# Side-chain swaps in a nanobody against a Cupriavidus CdiI protein

The target was a CdiI immunity protein domain-containing protein from Cupriavidus.

Target sequence: MSKTRYPDLWQLLGAYFNQDFDLFGNSIEDLTDLYIFESDGATRRRVLRDIETFRSKHAGDFEEAYRREFREEIDWGISHEAFLGKVERLIHDSL

Starting nanobody, numbered sequentially along the chain: QVQLQESGGGLVQAGGSLKLSCTASGLTVSIEVLGWFRQIARKKREFVASILPFRGTTNYLDSVKGRFIISRDDAKNTLYLQMNSLKPEDTAVYYCAALVLRRVGGSIEKEIYWGQGTQVTVSS

Here is the predicted structure of the unmutated complex.
């Protein structure tokens, strides 16, 4: 059980946006591209739904809610909202 | 089981070149990000270069960019590091590494495999 209201997003973040990939010098774009290559369209659409649902629910407390829900482990040098926006755009454009 | 074996290390004068090889065995149909790391004496192991599957996108440590070239030959399951314009500061044990993703059931599992290392010594 994912124990999260955002199971597809939780899986993406845990599998691809972790310290192991950061160690290899990969960018957000690099890792999102790997996810896109490996996933099917239905899964990507579920991730987009999770992102939109999370954004809609936490418009006023996005950064705190993100840390609480997904356990921040990587500092990408941008806000969590900007990070998810970048990932969302890349996934959306792959469909 | 994935195993990685480096070769090509040695002693070279500053300004010289070396080409490291890393042969992988036990690789299966999986996603592998391949990379080179190094450990300079009395320092932590540091990232040197990586190459992604499919499009072959590369990333480099800033201090080696333009001097080192990472490449892969999927037919031979071999990763390379061409090291040009070597400096004494490049002296280190060089390790190849593979970050492997596997879909197991409904989950993605990841694992890092490391080679044993090969010594590169650059004399002035």
């Amino acid at each position: 059980m994912s124990k999260t209201r955002y199971p597809d997003l939780w899986q993406l973040l845990g599998a691809y946006f972790n310290q192991d990939f950061d160690l290899f010098g990969n960018s957000i774009e690099d890792l999102t591209d790997l996810y896109i290559f490996e996933s099917d369209g239905a899964t990507r659409r579920r991730v987009l739904r999770d992102i939109e649902t999370f954004r809609s629910k936490h418009a006023g407390d996005f950064e705190e809610a993100y840390r609480r829900e997904f356990r921040e482990e990587i500092d990408w040098g941008i806000s969590h909202e900007a990070f998810l926006g970048k990932v969302e755009r890349l996934i959306h454009d792959s469909l | 089981q994935v195993q990685l074996q480096e070769s090509g290390g040695g002693l070279v004068q500053a300004g010289g070149s070396l080409k490291l090889s890393c042969t992988a065995s036990g690789l299966t149909v999986s996603i592998e990000v391949l990379g080179w790391f190094r450990q300079i004496a009395r320092k932590k192991r540091e990232f040197v270069a990586s190459i992604l599957p499919f499009r072959g996108t590369t990333n480099y440590l800033d201090s080696v960019k333009g001097r080192f070239i990472i490449s892969r030959d999927d037919a031979k399951n071999t990763l390379y590091l061409q090291m040009n314009s070597l400096k004494p500061e490049d002296t280190a044990v060089y390790y190849c590494a593979a970050l492997v993703l596997r879909r197991v059931g409904g989950s993605i599992e990841k694992e890092i495999y490391w080679g044993q290392g090969t010594q590169v010594t650059v004399s002035s």

All structures and binding effects described here came from prediction, not from laboratory measurement.

## 1. Positions 31 and 112

The first design changed isoleucine 31 to threonine in CDR1 and isoleucine 112 to valine in CDR3, and predicted binding was reduced. Val112 still lay against the target's Asp20 and Phe24, but Thr31 gave up the contact with its Glu38. The nanobody also lost Arg103's salt bridge to Glu38 and Leu52's contact with target Leu34. Neither swap could be blamed individually.

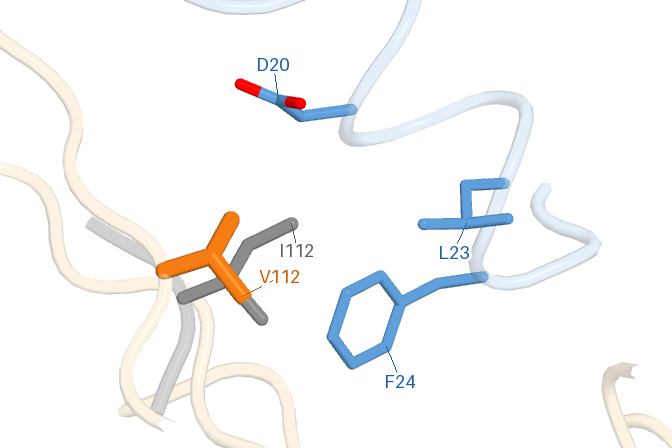
Isoleucine 112 to valine, with the old side chain gray, the new one orange, and target Asp20, Leu23 and Phe24 blue. Throughout, dashed lines are the polar contacts of just the one model drawn; the text follows the consensus of the predictions, so the two can differ.

## 2. Position 55

Swapping arginine 55 to glutamate in CDR2 was disfavored by the calculation. Arg55 had formed a salt bridge with target Asp33, whereas Glu55 held no lasting contact. Facing one carboxylate with another probably turned attraction into repulsion.

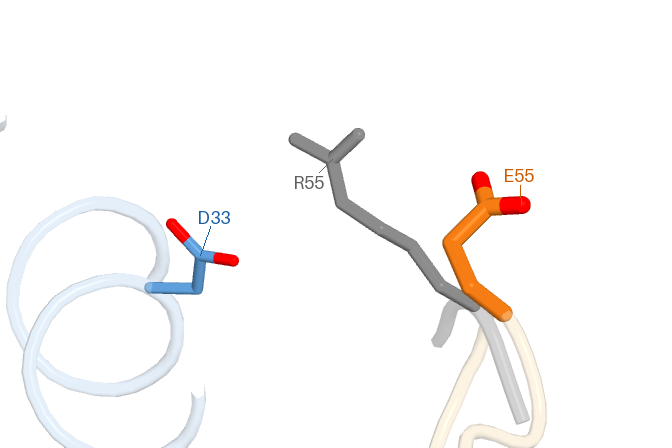
Arginine 55 to glutamate, beside target Asp33.

## 3. Positions 107 and 108

With serine 107 to leucine and isoleucine 108 to valine in CDR3, predicted binding was essentially unchanged. Leu107 leaned on target Gln11, which serine had only grazed. Val108 kept target Ala15, lost Glu38 and hydrogen-bonded to Gln11 through its backbone. Gains and losses may have cancelled, and neither swap was retained.

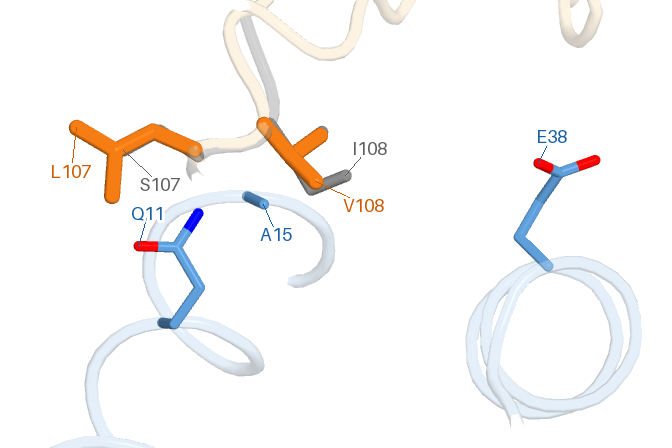
Serine 107 to leucine and isoleucine 108 to valine, near target Gln11, Ala15 and Glu38.

## 4. Position 50

Changing serine 50 to leucine in CDR2 made the nanobody far less likely to bind, by the model. Ser50 had touched target Phe24 and hydrogen-bonded to its backbone. Leucine has no hydroxyl for that bond and may have been too bulky, although the model found no reliable bound arrangement to confirm this.

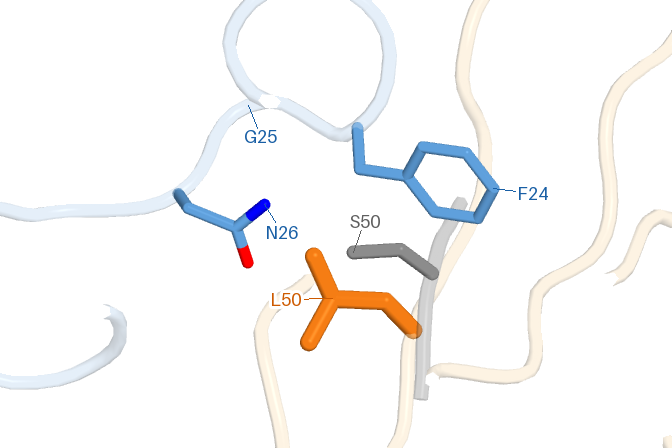
Serine 50 to leucine, with target Phe24, Gly25 and Asn26.

## 5. Position 110

The swap of lysine 110 to serine in CDR3 came out ahead in the prediction. Lysine had merely rested against target Asn18 and Asp20, while serine hydrogen-bonded to both. A short hydroxyl side chain apparently suited this polar pair, even though Leu52 lost touch with target Leu34. This design became the parent sequence.

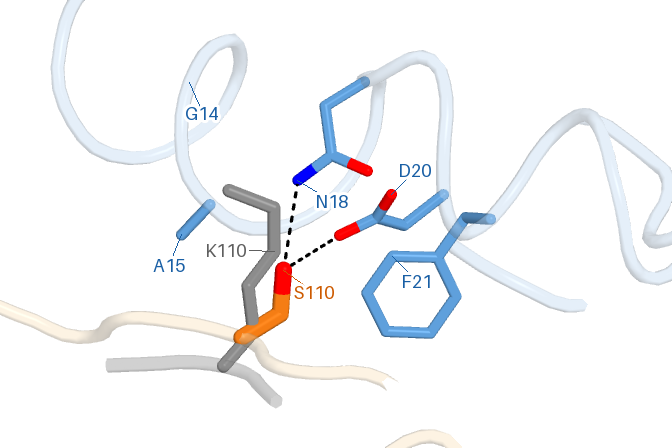
Lysine 110 to serine, near target Asn18 and Asp20.

## 6. Position 111

Changing glutamate 111 to serine in CDR3 made no appreciable difference to predicted binding. Neither residue engaged the target consistently, which probably explained why the charge was dispensable. The parent sequence was kept.

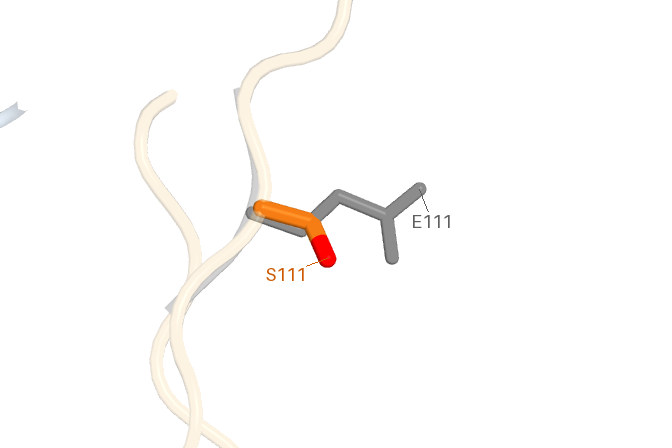
Glutamate 111 to serine, with no target residue close enough to show.

## 7. Position 33

A design carrying valine 33 to isoleucine in CDR1 came out level with the parent sequence. Both side chains met the target's Phe21 and Phe24, and isoleucine also reached its Leu34. This hydrophobic patch accommodated the extra carbon without evident benefit, so valine stayed.

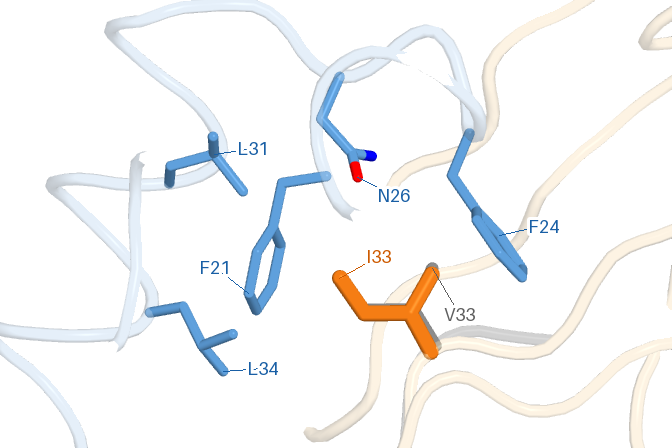
Valine 33 to isoleucine, among target Phe21, Phe24 and Leu34.

## 8. Position 52

After the swap of leucine 52 to serine in CDR2, predicted binding was reduced. Leucine had rested against target Asp30, but serine found no stable partner. Although a hydroxyl can bond to aspartate, this side chain was probably too short to reach it.

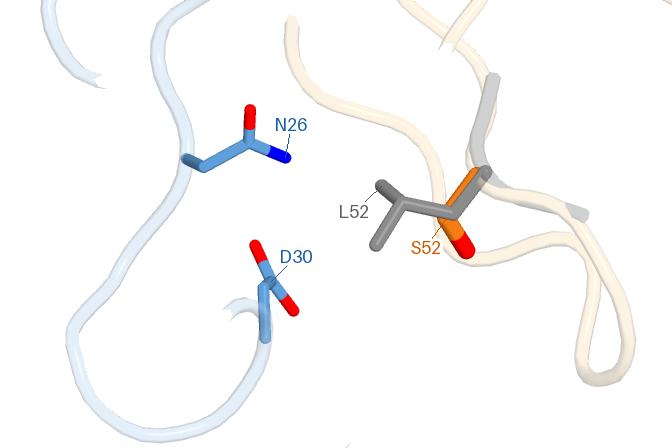
Leucine 52 to serine, near target Asn26 and Asp30.

## 9. Position 108

Changing isoleucine 108 to leucine in CDR3 was favored by the calculation. The backbone hydrogen bond to target Gln11 disappeared, but leucine kept Ala15 and added contact with Tyr16. Because the two residues are isomers, shape was the likely cause: branching farther from the backbone may have brought leucine against the tyrosine. The swap joined Ser110 in the parent sequence.

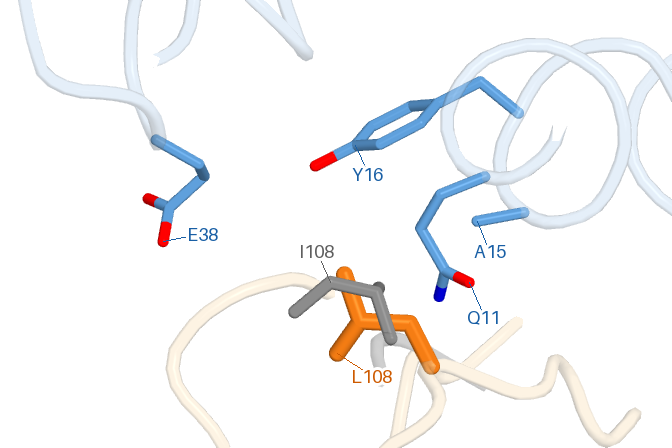
Isoleucine 108 to leucine, with target Gln11, Ala15 and Tyr16.

## 10. Position 99

Swapping leucine 99 to tryptophan in CDR3 left predicted binding much as it was. The larger ring kept target Phe24 but traded Asp20 and Phe21 for Tyr16 and Leu34. The nanobody's Ser110 also exchanged its hydrogen bond to Asp20 for one to the Ala15 backbone. Added bulk seemed only to redistribute contacts, and leucine was retained.

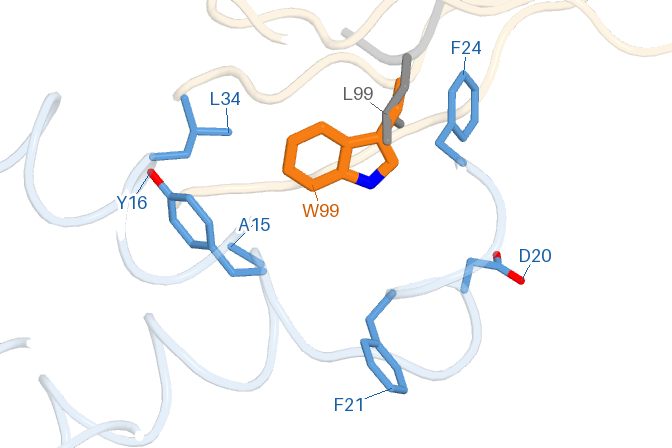
Leucine 99 to tryptophan, among target Tyr16, Phe21, Phe24 and Leu34.

## 11. Position 110

With serine 110 changed to tyrosine in CDR3, the design came out behind in the prediction. Like the original lysine, tyrosine lay against target Asn18 and Asp20 without hydrogen-bonding to them. Its hydroxyl was presumably held too far from the backbone to replace serine's.

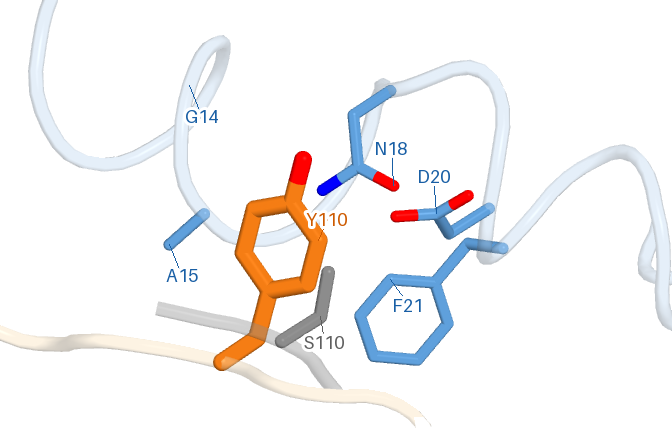
Serine 110 to tyrosine, near target Asn18 and Asp20.

## 12. Position 108

The swap of leucine 108 to threonine in CDR3 was disfavored by the calculation. Threonine still touched target Ala15 but lost Tyr16. Like isoleucine and valine, it branches next to the backbone, and its shorter, more polar side chain probably covered this hydrophobic spot poorly.

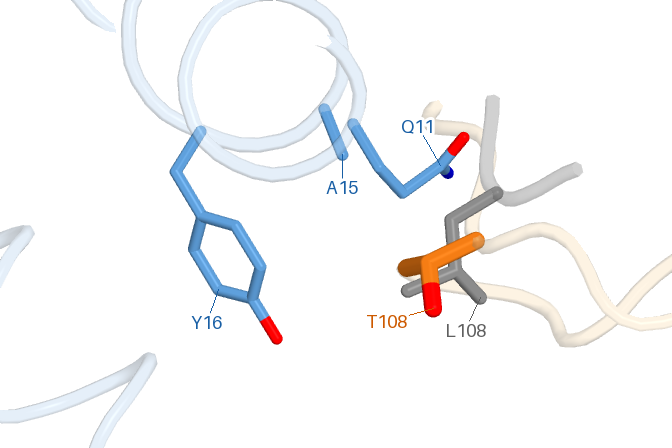
Leucine 108 to threonine, beside target Ala15 and Tyr16.

## 13. Positions 111 and 112

Combining glutamate 111 to tyrosine with isoleucine 112 to phenylalanine in CDR3 sharply reduced predicted binding. Glu111 had only brushed target Asp20, and Tyr111 made no steady contact. Phe112 still met Asp20 and Phe24, but neighboring Ser110 lost its hydrogen bond to Asp20. The rings may have displaced the loop, though their effects could not be separated.

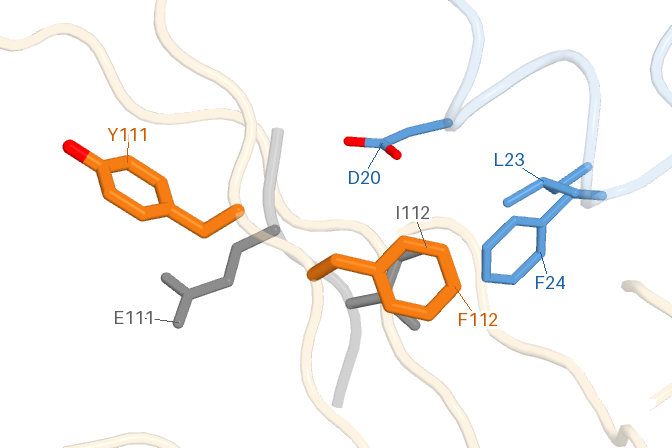
Glutamate 111 to tyrosine and isoleucine 112 to phenylalanine, with target Asp20, Leu23 and Phe24.

## 14. Positions 55 and 110

A design with arginine 55 to lysine in CDR2 and serine 110 to isoleucine in CDR3 fell far behind in the prediction. Lys55 preserved the salt bridge to target Asp33, though not arginine's packing against it. Ile110 touched target Ala15, Asp20 and Phe21 but formed neither of serine's hydrogen bonds. Their loss was the likelier cause, but the swaps were not tested apart.

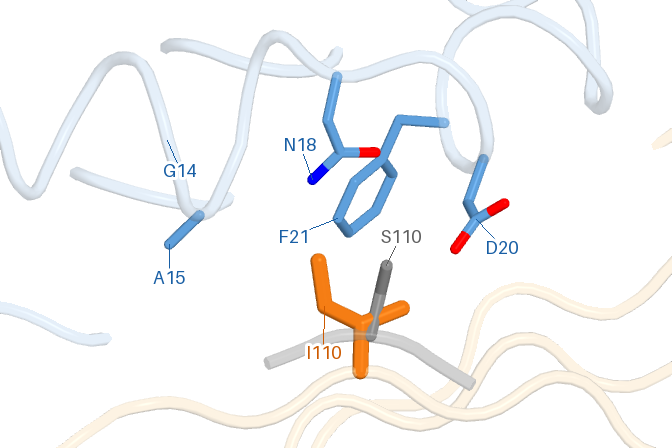
Serine 110 to isoleucine, near target Ala15, Asn18, Asp20 and Phe21.

## 15. Positions 34 and 35

Changing leucine 34 to phenylalanine and glycine 35 to isoleucine in CDR1 was strongly disfavored by the calculation. Both original residues had only skimmed target Phe24. Ile35 now pressed against it, while Phe34 made no lasting contact. The nanobody's Ser50 lost its hydrogen bond to Phe24, Ala97 lost contact with that residue, and Arg55 stopped packing against target Asp33. Together, the larger side chains probably crowded Phe24 out of position.

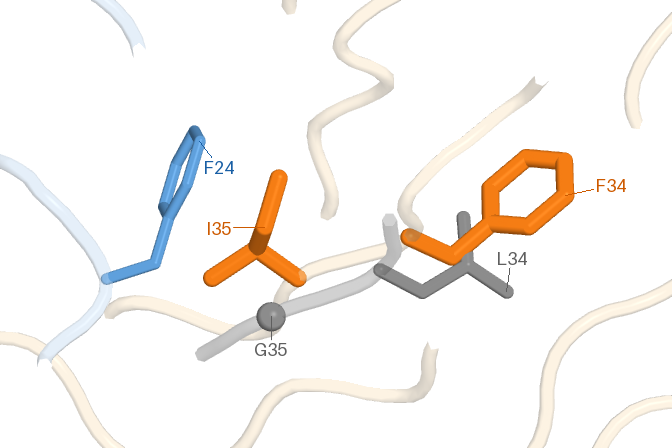
Leucine 34 to phenylalanine and glycine 35 to isoleucine, beside target Phe24.

## 16. Position 31

Predicted binding held roughly steady when isoleucine 31 was changed to arginine in CDR1. Isoleucine had touched the target's Leu34 and Glu38, whereas arginine settled on neither, despite a charge complementary to Glu38. Those contacts apparently contributed little. The swap was not adopted.

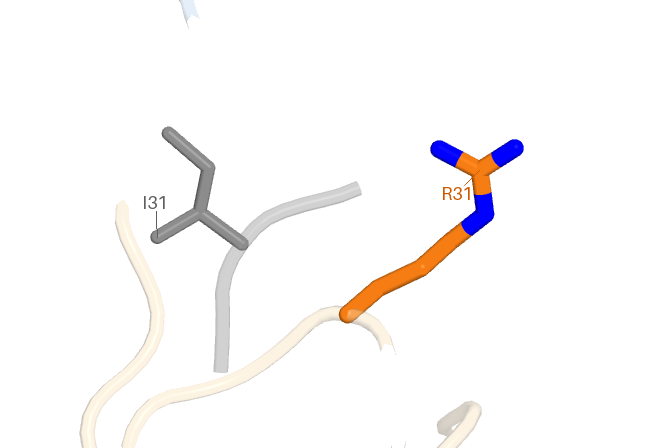
Isoleucine 31 to arginine, with the old nanobody overlaid on the new pose and no target residue close enough to show.

## 17. Positions 32 and 55

Pairing glutamate 32 to lysine in CDR1 with arginine 55 to lysine in CDR2 made the nanobody more likely to bind, by the model. Glu32 had lacked a steady partner, but Lys32 lay against target Phe21 and formed a salt bridge with Glu38. Lys55 maintained the bridge to target Asp33. Meanwhile, Ile31 released the target's Leu34 and Glu38, and Leu52 released its Asp30. The new charge pair plausibly drove the gain, although neither swap was isolated. Both were kept.

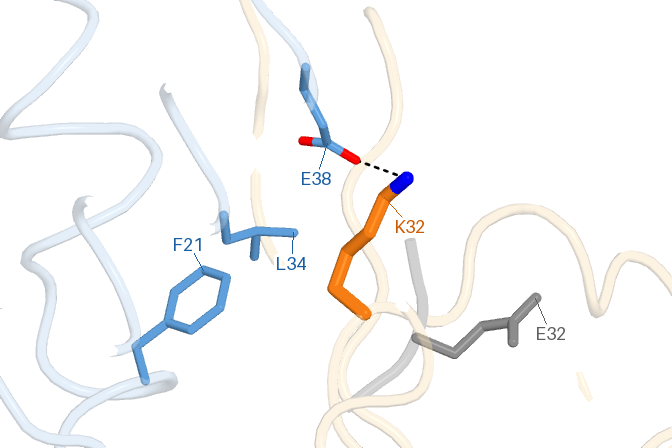
Glutamate 32 to lysine, with target Phe21, Leu34 and Glu38.

## What the predictions favored

The best design carried Lys32, Lys55, Leu108 and Ser110. It came out far ahead of the starting nanobody in the prediction, with a confidently modelled interface.

Final sequence: QVQLQESGGGLVQAGGSLKLSCTASGLTVSIKVLGWFRQIARKKREFVASILPFKGTTNYLDSVKGRFIISRDDAKNTLYLQMNSLKPEDTAVYYCAALVLRRVGGSLESEIYWGQGTQVTVSS

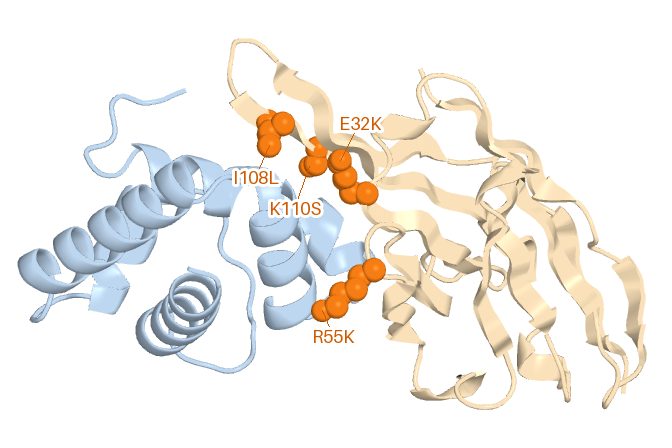
The final complex, with the target pale blue, the nanobody pale orange and side chains differing from the start as orange spheres.

The modelled interface centered on target Phe24, surrounded by the nanobody's Val33, Phe37, Phe47, Ser50, Ala97, Leu99 and Ile112. Nearby, nanobody Leu101 covered target Tyr16 and Phe21, Trp114 met Leu23, Phe54 lay against the helix bearing target Leu34, and Asn59 hydrogen-bonded to Asp30.

The predictions favored keeping this largely hydrophobic center and matching the residues around it: small hydroxyl side chains at 50 and 110 for the target's Phe24 backbone and its Asn18 and Asp20, leucine at 108 for Ala15 and Tyr16, and positive charges at 32 and 55 for Glu38 and Asp33. Extra bulk at 33 or 99 brought no predicted gain. The calculations argued against an acid at 55, short polar residues at 52 or 108, large side chains at 50 or 110, and paired enlargements at 34 and 35 or at 111 and 112.